Researcher: The target is the regulatory protein RecX from Gammaproteobacteria: SADPKRWIRVTAPVLATCQALQQEGLSPELIERIFDEAQIDWFEHAFDTHQRRFANHPITDNKDKARQLRFLQYRGFNAEECFSAIERHQAQYKE

The starting nanobody, numbered sequentially along its chain, is: QVQLVESGGGLVQAGGSLRLSCAASGFISRGSTLHWYRQAPGKEREWVAAIISSGGSTHYADSVKGRFTISRDNAKNTVYLQMNSLKPEDTAVYYCNVRRYASGYYFPNYWGQGTQVTVSS

Structure prediction before any mutation:
């Protein structure tokens, strides 16, 4: 949600990345620096994740849209990331 | 600590343009994502646009795509929202937001106070 909280819980993809780096032995301070420097575009990550499953599956009705959106939600992306990915996918098939 | 101050709002006629500014005090890392959100009276706050810290990647909600442009001036530590072809439905308080990774489970989530945009017919 767009609640004006000072701290917001990280998304599941961020958490998974953080945990993988911790398992490689990186300190919390180094992980924070990596995130500060990396310029990760989580909108692009959501789109890439969507395309790996649905690139050849155009959205033809609202049921298709809901199914593909739910896939991204299940993967833990936030609302704006999910909608951006779906909208980009739909745009690819417009004449 | 990061503090954000929005400015540039005002009253404008439909079809007009405004440029909002978000001046940041404090460090904004390259890994931060800067956003604009808006909230109309009685409605939930909605996402408008995002820019990745260095200005390389931009993303927009469908409702504003083609009309709004988010940009960044790193030298001035400022984020802009150029709003063209404004419509009455764009009327809202616009908020600047910065998120960056700082701990294993939470982003620090910085918000400004907002700036009012009113679009009349």
């Amino acid at each position: 949600s767009a609640d004006p909280k000072r701290w917001i819980r990280v998304t599941a993809p961020v958490l998974a990345t953080c945990q993988a780096l911790q398992q490689e032995g990186l300190s919390p301070e180094l992980i924070e620096r990596i995130f500060d420097e990396a310029q990760i575009d989580w909108f692009e990550h959501a789109f890439d994740t969507h395309q790996r499953r649905f690139a050849n599956h155009p959205i033809t009705d609202n049921k298709d849209k809901a199914r593909q959106l739910r896939f991204l939600q299940y993967r833990g992306f936030n609302a704006e990331e999910c909608f951006s990915a779906i909208e980009r996918h739909q745009a690819q098939y417009k004449e | 600590q990061v503090q954000l101050v929005e400015s540039g709002g005002g009253l404008v006629q439909a079809g007009g343009s405004l440029r909002l500014s978000c001046a940041a005090s404090g460090f904004i890392s390259r890994g931060s994502t800067l956003h604009w959100y808006r909230q109309a009276p009685g409605k939930e706050r909605e996402w408008v646009a995002a820019i990745i810290s260095s200005g390389g990647s931009t993303h927009y909600a469908d409702s504003v795509k083609g009309r709004f442009t988010i940009s960044r001036d790193n030298a001035k530590n400022t984020v802009y929202l150029q709003m063209n072809s404004l419509k009455p439905e764009d009327t809202a308080v616009y908020y600047c937001n910065v998120r960056r990774y700082a701990s294993g489970y939470y982003f620090p989530n910085y918000w400004g106070q907002g700036t009012q945009v009113t679009v009349s017919s």

Modeller: All structures and binding changes here are predictions, not measurements.

Researcher: What happens with H59A, Y105W and N109I in the nanobody?

Modeller: Predicted binding is sharply reduced. H59 in CDR2 hydrogen-bonds to RecX's D41, which alanine cannot do. In CDR3, Y105 and N109 bond to the target's N-terminal backbone. The variant has no reliable placement, so the cause is unclear, and the starting design remains the current lead.

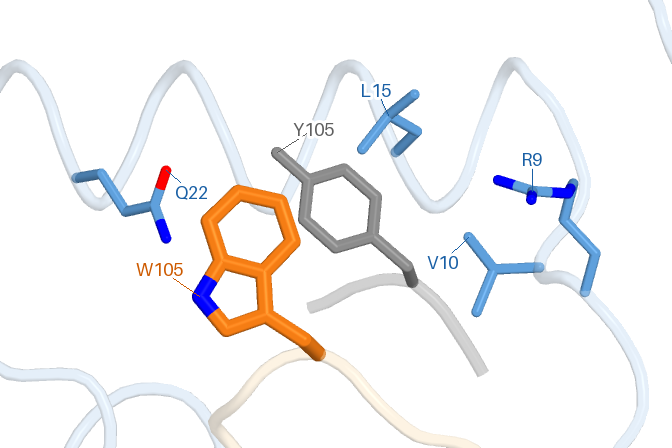
Y105W overlaid on the earlier pose near RecX's V10 and L15, with the old side chain gray, the new one orange and target residues blue. These views use one predicted model apiece and draw its polar contacts as dashes; a bond that most other predictions lack is treated as absent in the text.

Researcher: And R99E, Y105G and F107Y, all in CDR3?

Modeller: That variant underperforms in silico and is dropped. R99 forms a salt bridge with RecX's E80, which glutamate might repel. Y105 and F107 lie against the target's L15, I8 and V10, but their replacements cannot be located with confidence.

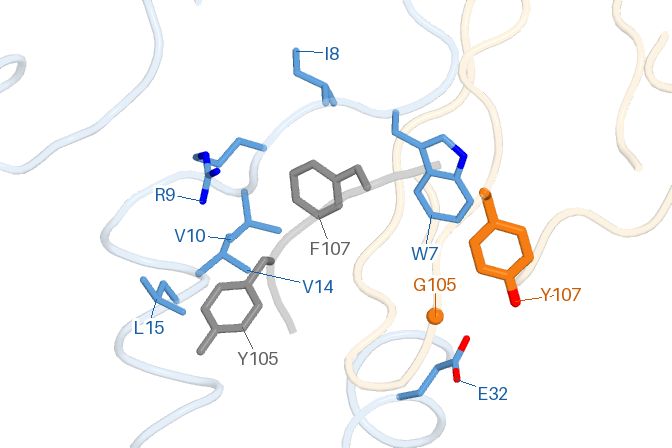
F107Y and Y105G overlaid on the earlier pose near RecX's I8, V10 and L15.

Researcher: What about S29F, S57W and A102G?

Modeller: It is a much poorer predicted binder, so the current lead stays. S29 in CDR1 hydrogen-bonds to RecX's D36, and S57 to its D41, while A102 only grazes its E32. Bulky rings may suit these carboxylates less than small hydroxyls, though the new geometry is uncertain.

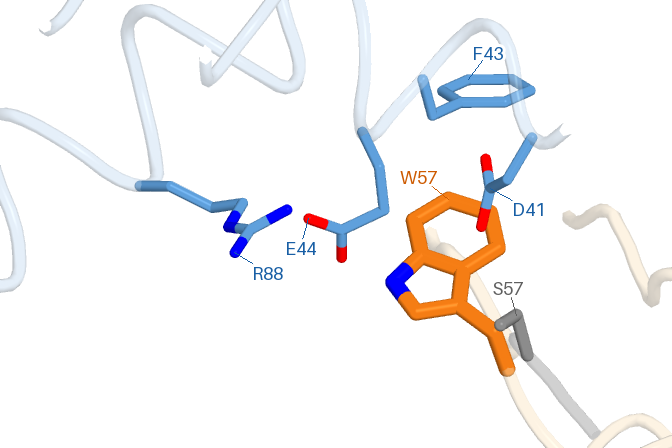
S57W overlaid on the earlier pose near RecX's D41, F43 and E44.

Researcher: How do R99Q, S103K and F107L fare?

Modeller: Predicted binding is reduced, and none is kept. Glutamine lacks the charge to pair with RecX's E80, leucine removes the ring resting on its I8 and V10, and S103 has no stable contact to lose. Without a dependable complex, these effects are inseparable.

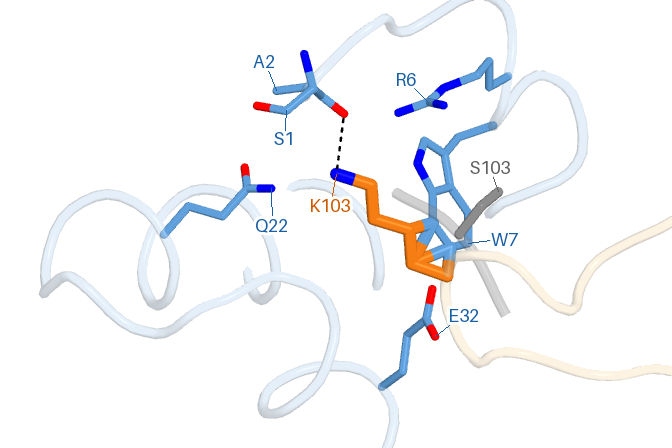
S103K near RecX's R6, W7 and E32.

Researcher: Next, S29F, G31R and N109L?

Modeller: They underperform badly in silico and are discarded. G31 in CDR1 bonds backbone to backbone with RecX's D36, where a side chain might crowd the approach. The S29 hydroxyl and N109 amide also go, and no clear arrangement emerges.

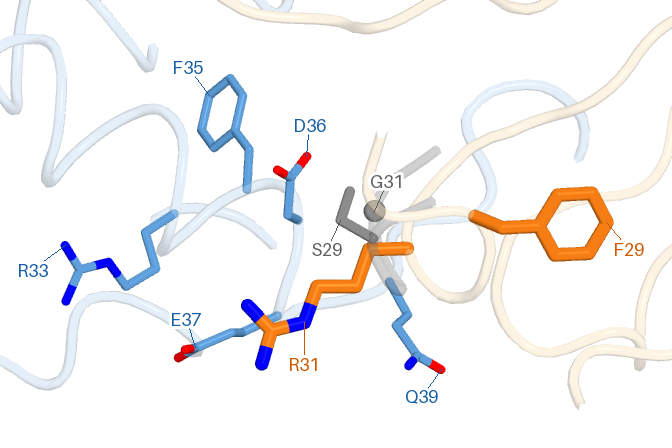
G31R and S29F near RecX's D36, E37 and Q39.

Researcher: What do G31S, I52L and S103R do?

Modeller: Predicted binding falls steeply, leaving the current lead in place. Even serine may be too much at position 31. However, I52, which sits against RecX's Q39 and D41, changes too, as does position 103, and the docking is too uncertain to assign blame.

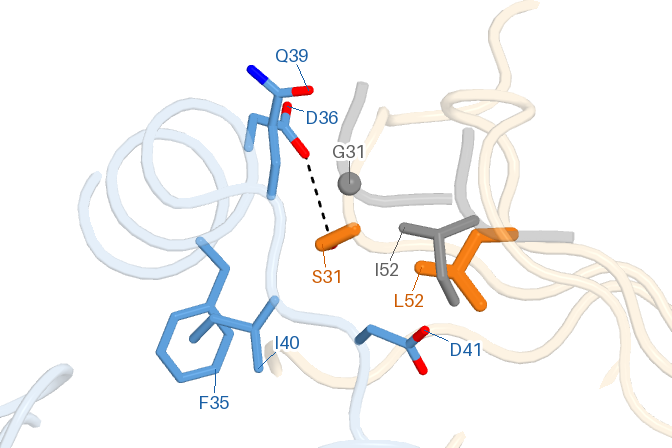
G31S and I52L near RecX's D36, Q39 and D41.

Researcher: And R99H, R100F and A102V?

Modeller: This is a far poorer predicted binder and is set aside. The two arginines form salt bridges with RecX's E80 and D36. Largely neutral histidine and nonpolar phenylalanine are unlikely to reproduce those, though their own contacts are unresolved.

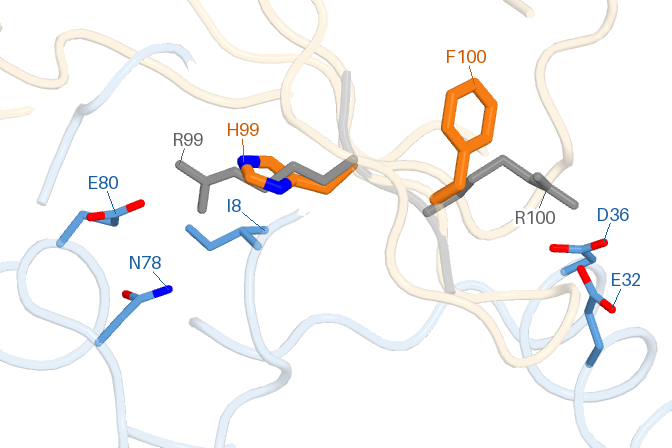
R99H and R100F overlaid on the earlier pose near RecX's D36 and E80.

Researcher: What about I52G with A102R?

Modeller: The pair underperforms heavily in silico, so neither stays. Glycine removes the side chain covering RecX's Q39 and D41, and arginine adds bulk where alanine only brushes its E32. Either could explain the poorly defined complex.

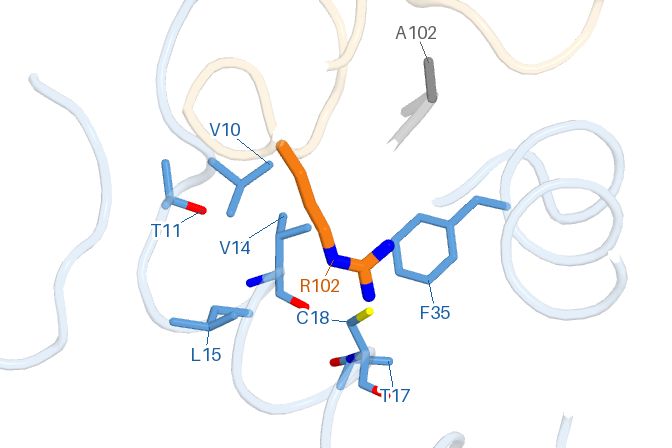
A102R overlaid on the earlier pose near RecX's V14, L15 and C18.

Researcher: How does the step with L34S, R99E and A102E go?

Modeller: Predicted binding is greatly reduced, and the step is rejected. No placement is trustworthy, but the new glutamates could repel RecX's E80 and E32. L34 has no lasting target contact and may instead support the nanobody's fold.

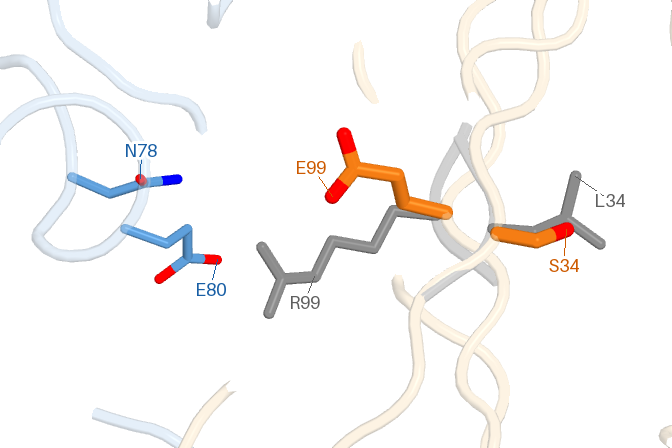
R99E and L34S overlaid on the earlier pose, with RecX's N78 and E80.

Researcher: And R30H, G31A and F107L?

Modeller: A much poorer predicted binder results, and the current lead holds. R30 pairs with RecX's E37, G31 meets its D36, and F107 lies along its I8. The new contacts are unknown, but every side chain tried at position 31 accompanies a large loss.

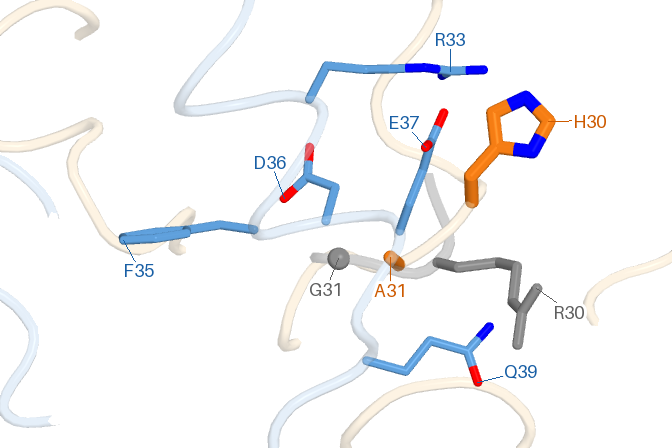
G31A and R30H near RecX's D36, E37 and Q39.

Researcher: What comes of R99F, A102E and Y105G?

Modeller: Predicted binding drops a long way, so they are left behind. Phenylalanine cannot form the salt bridge to RecX's E80, and glycine gives up the ring against its L15. This complex is also unresolved, but the repeated losses suggest R99's charge matters.

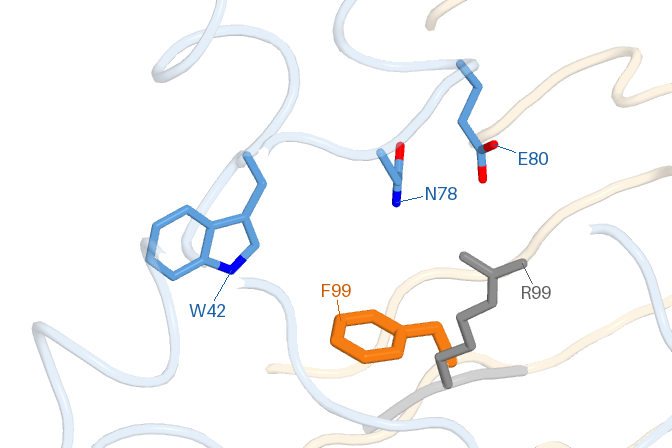
R99F overlaid on the earlier pose near RecX's W42, N78 and E80.

Researcher: What about A50L, Y106W and Y110G?

Modeller: The variant underperforms in silico and is not kept. A50 in CDR2 sits against RecX's F43, and Y106 against its I8 and R9, while Y110 skims its R6. Larger residues might overfill the first two sites, though no firm model confirms that.

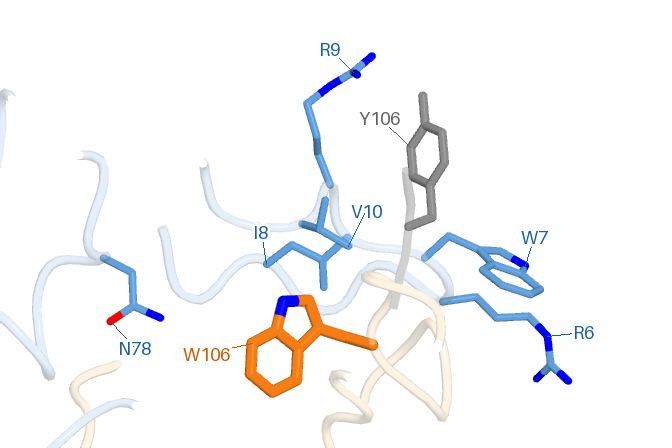
Y106W overlaid on the earlier pose near RecX's I8 and R9.

Researcher: And Y101F, S103I and Y105N?

Modeller: Predicted binding is improved, and this becomes the current lead. The nanobody repositions. Y101 lay against RecX's V10 and V14, whereas F101 meets V10, E32, F35 and W42. I103, replacing an unengaged serine, rests on the target's R6, I31 and E32, with a backbone hydrogen bond to E32. N105 gives up the tyrosine's hold on the target's V10 and L15 and only grazes K5. Nonpolar side chains plausibly suit this partly hydrophobic surface, but no mutation is isolated.

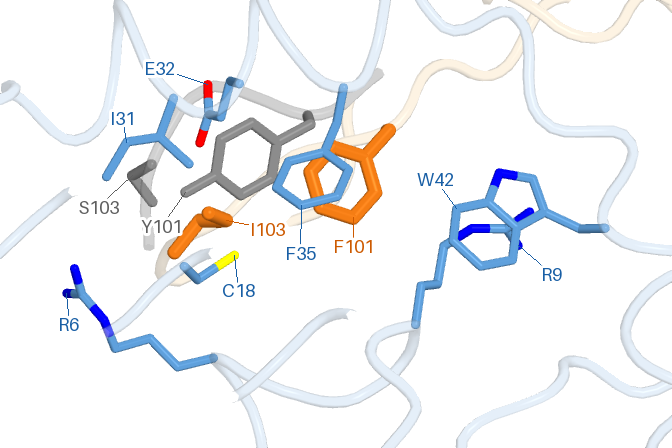
Y101F and S103I near RecX's I31, E32, F35 and W42.

Researcher: What do R30V and H35S do on that background?

Modeller: They outperform the current lead in silico, and both carry forward. R30 has already lost its salt bridge in the shifted complex, and valine preserves its contact with RecX's Q39. H35 touches the target's F43, whereas serine makes no consistent contact. These contacts don't explain the gain.

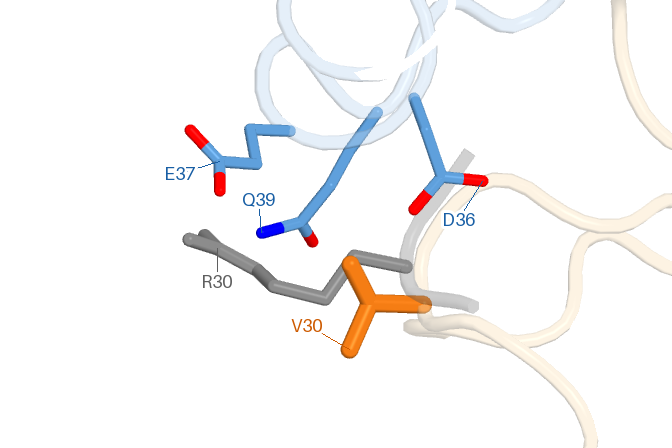
R30V near RecX's D36, E37 and Q39.

Researcher: How about V30D, S32Y and S57A?

Modeller: Predicted binding is strongly reduced, so the current lead stands. Aspartate brings negative charge near RecX's D36 and E37, tyrosine adds bulk where S32 just reaches D36, and alanine cannot hydrogen-bond to the target's D41. Any could contribute, as the binding mode is unclear.

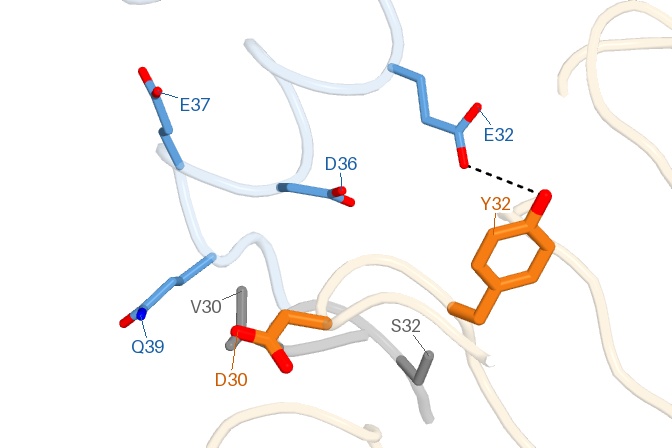
V30D and S32Y near RecX's D36, E37 and Q39.

Researcher: And I52L, G56S and P108V?

Modeller: This is a better predicted binder and becomes the current lead. L52 lies against RecX's D41 as isoleucine did, and positions 56 and 108 have no persistent contact before or after. The nanobody shifts again: I103 reaches the target's C18, and F107 takes over from F101 at its W42. The gain may be indirect. I52L also appeared in a losing step, so its companions or background evidently matter.

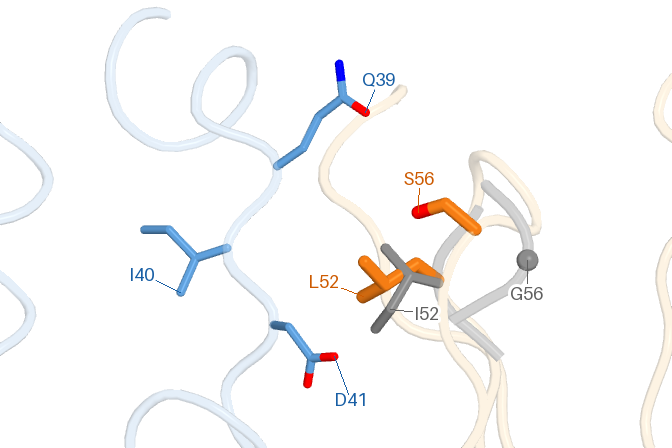
I52L and G56S near RecX's Q39, I40 and D41.

Researcher: Which design is best overall?

Modeller: That one, which is a far better predicted binder than the start, with a moderately confident interface. It carries R30V, H35S, I52L, G56S, Y101F, S103I, Y105N and P108V: QVQLVESGGGLVQAGGSLRLSCAASGFISVGSTLSWYRQAPGKEREWVAAILSSGSSTHYADSVKGRFTISRDNAKNTVYLQMNSLKPEDTAVYYCNVRRFAIGNYFVNYWGQGTQVTVSS

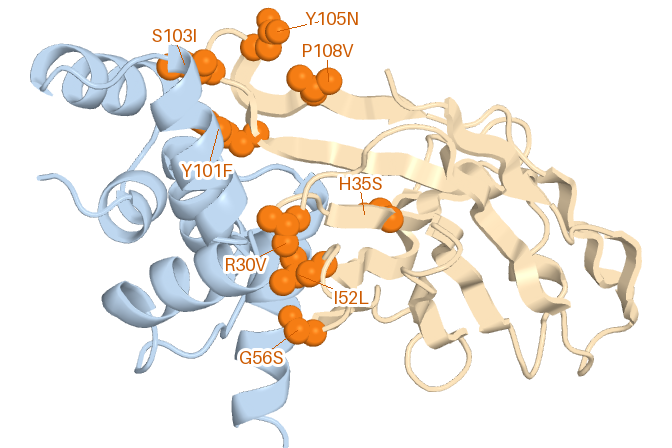
The final complex, with RecX pale blue, the nanobody pale orange and side chains that differ from the start as orange spheres.

Researcher: So what does RecX want from a binder?

Modeller: The predictions favor polar partners for its acids: the nanobody's S29 and G31 backbone at D36, S57 and H59 at D41, and Y37 and positively charged R99 at E80. They also favor hydrophobic cover, with the nanobody's F101 on RecX's V14, C18 and F35, I103 on C18, P28 and I31, F107 on W42, and W47 and A50 on F43. Medium-sized aliphatic residues fit binder positions 30 and 52.

They disfavor replacing the nanobody's R99 or G31, putting bulky rings at 29 or 57, and adding acids at 30 or 102. Those mutations always came with others, so these cautions remain inferences.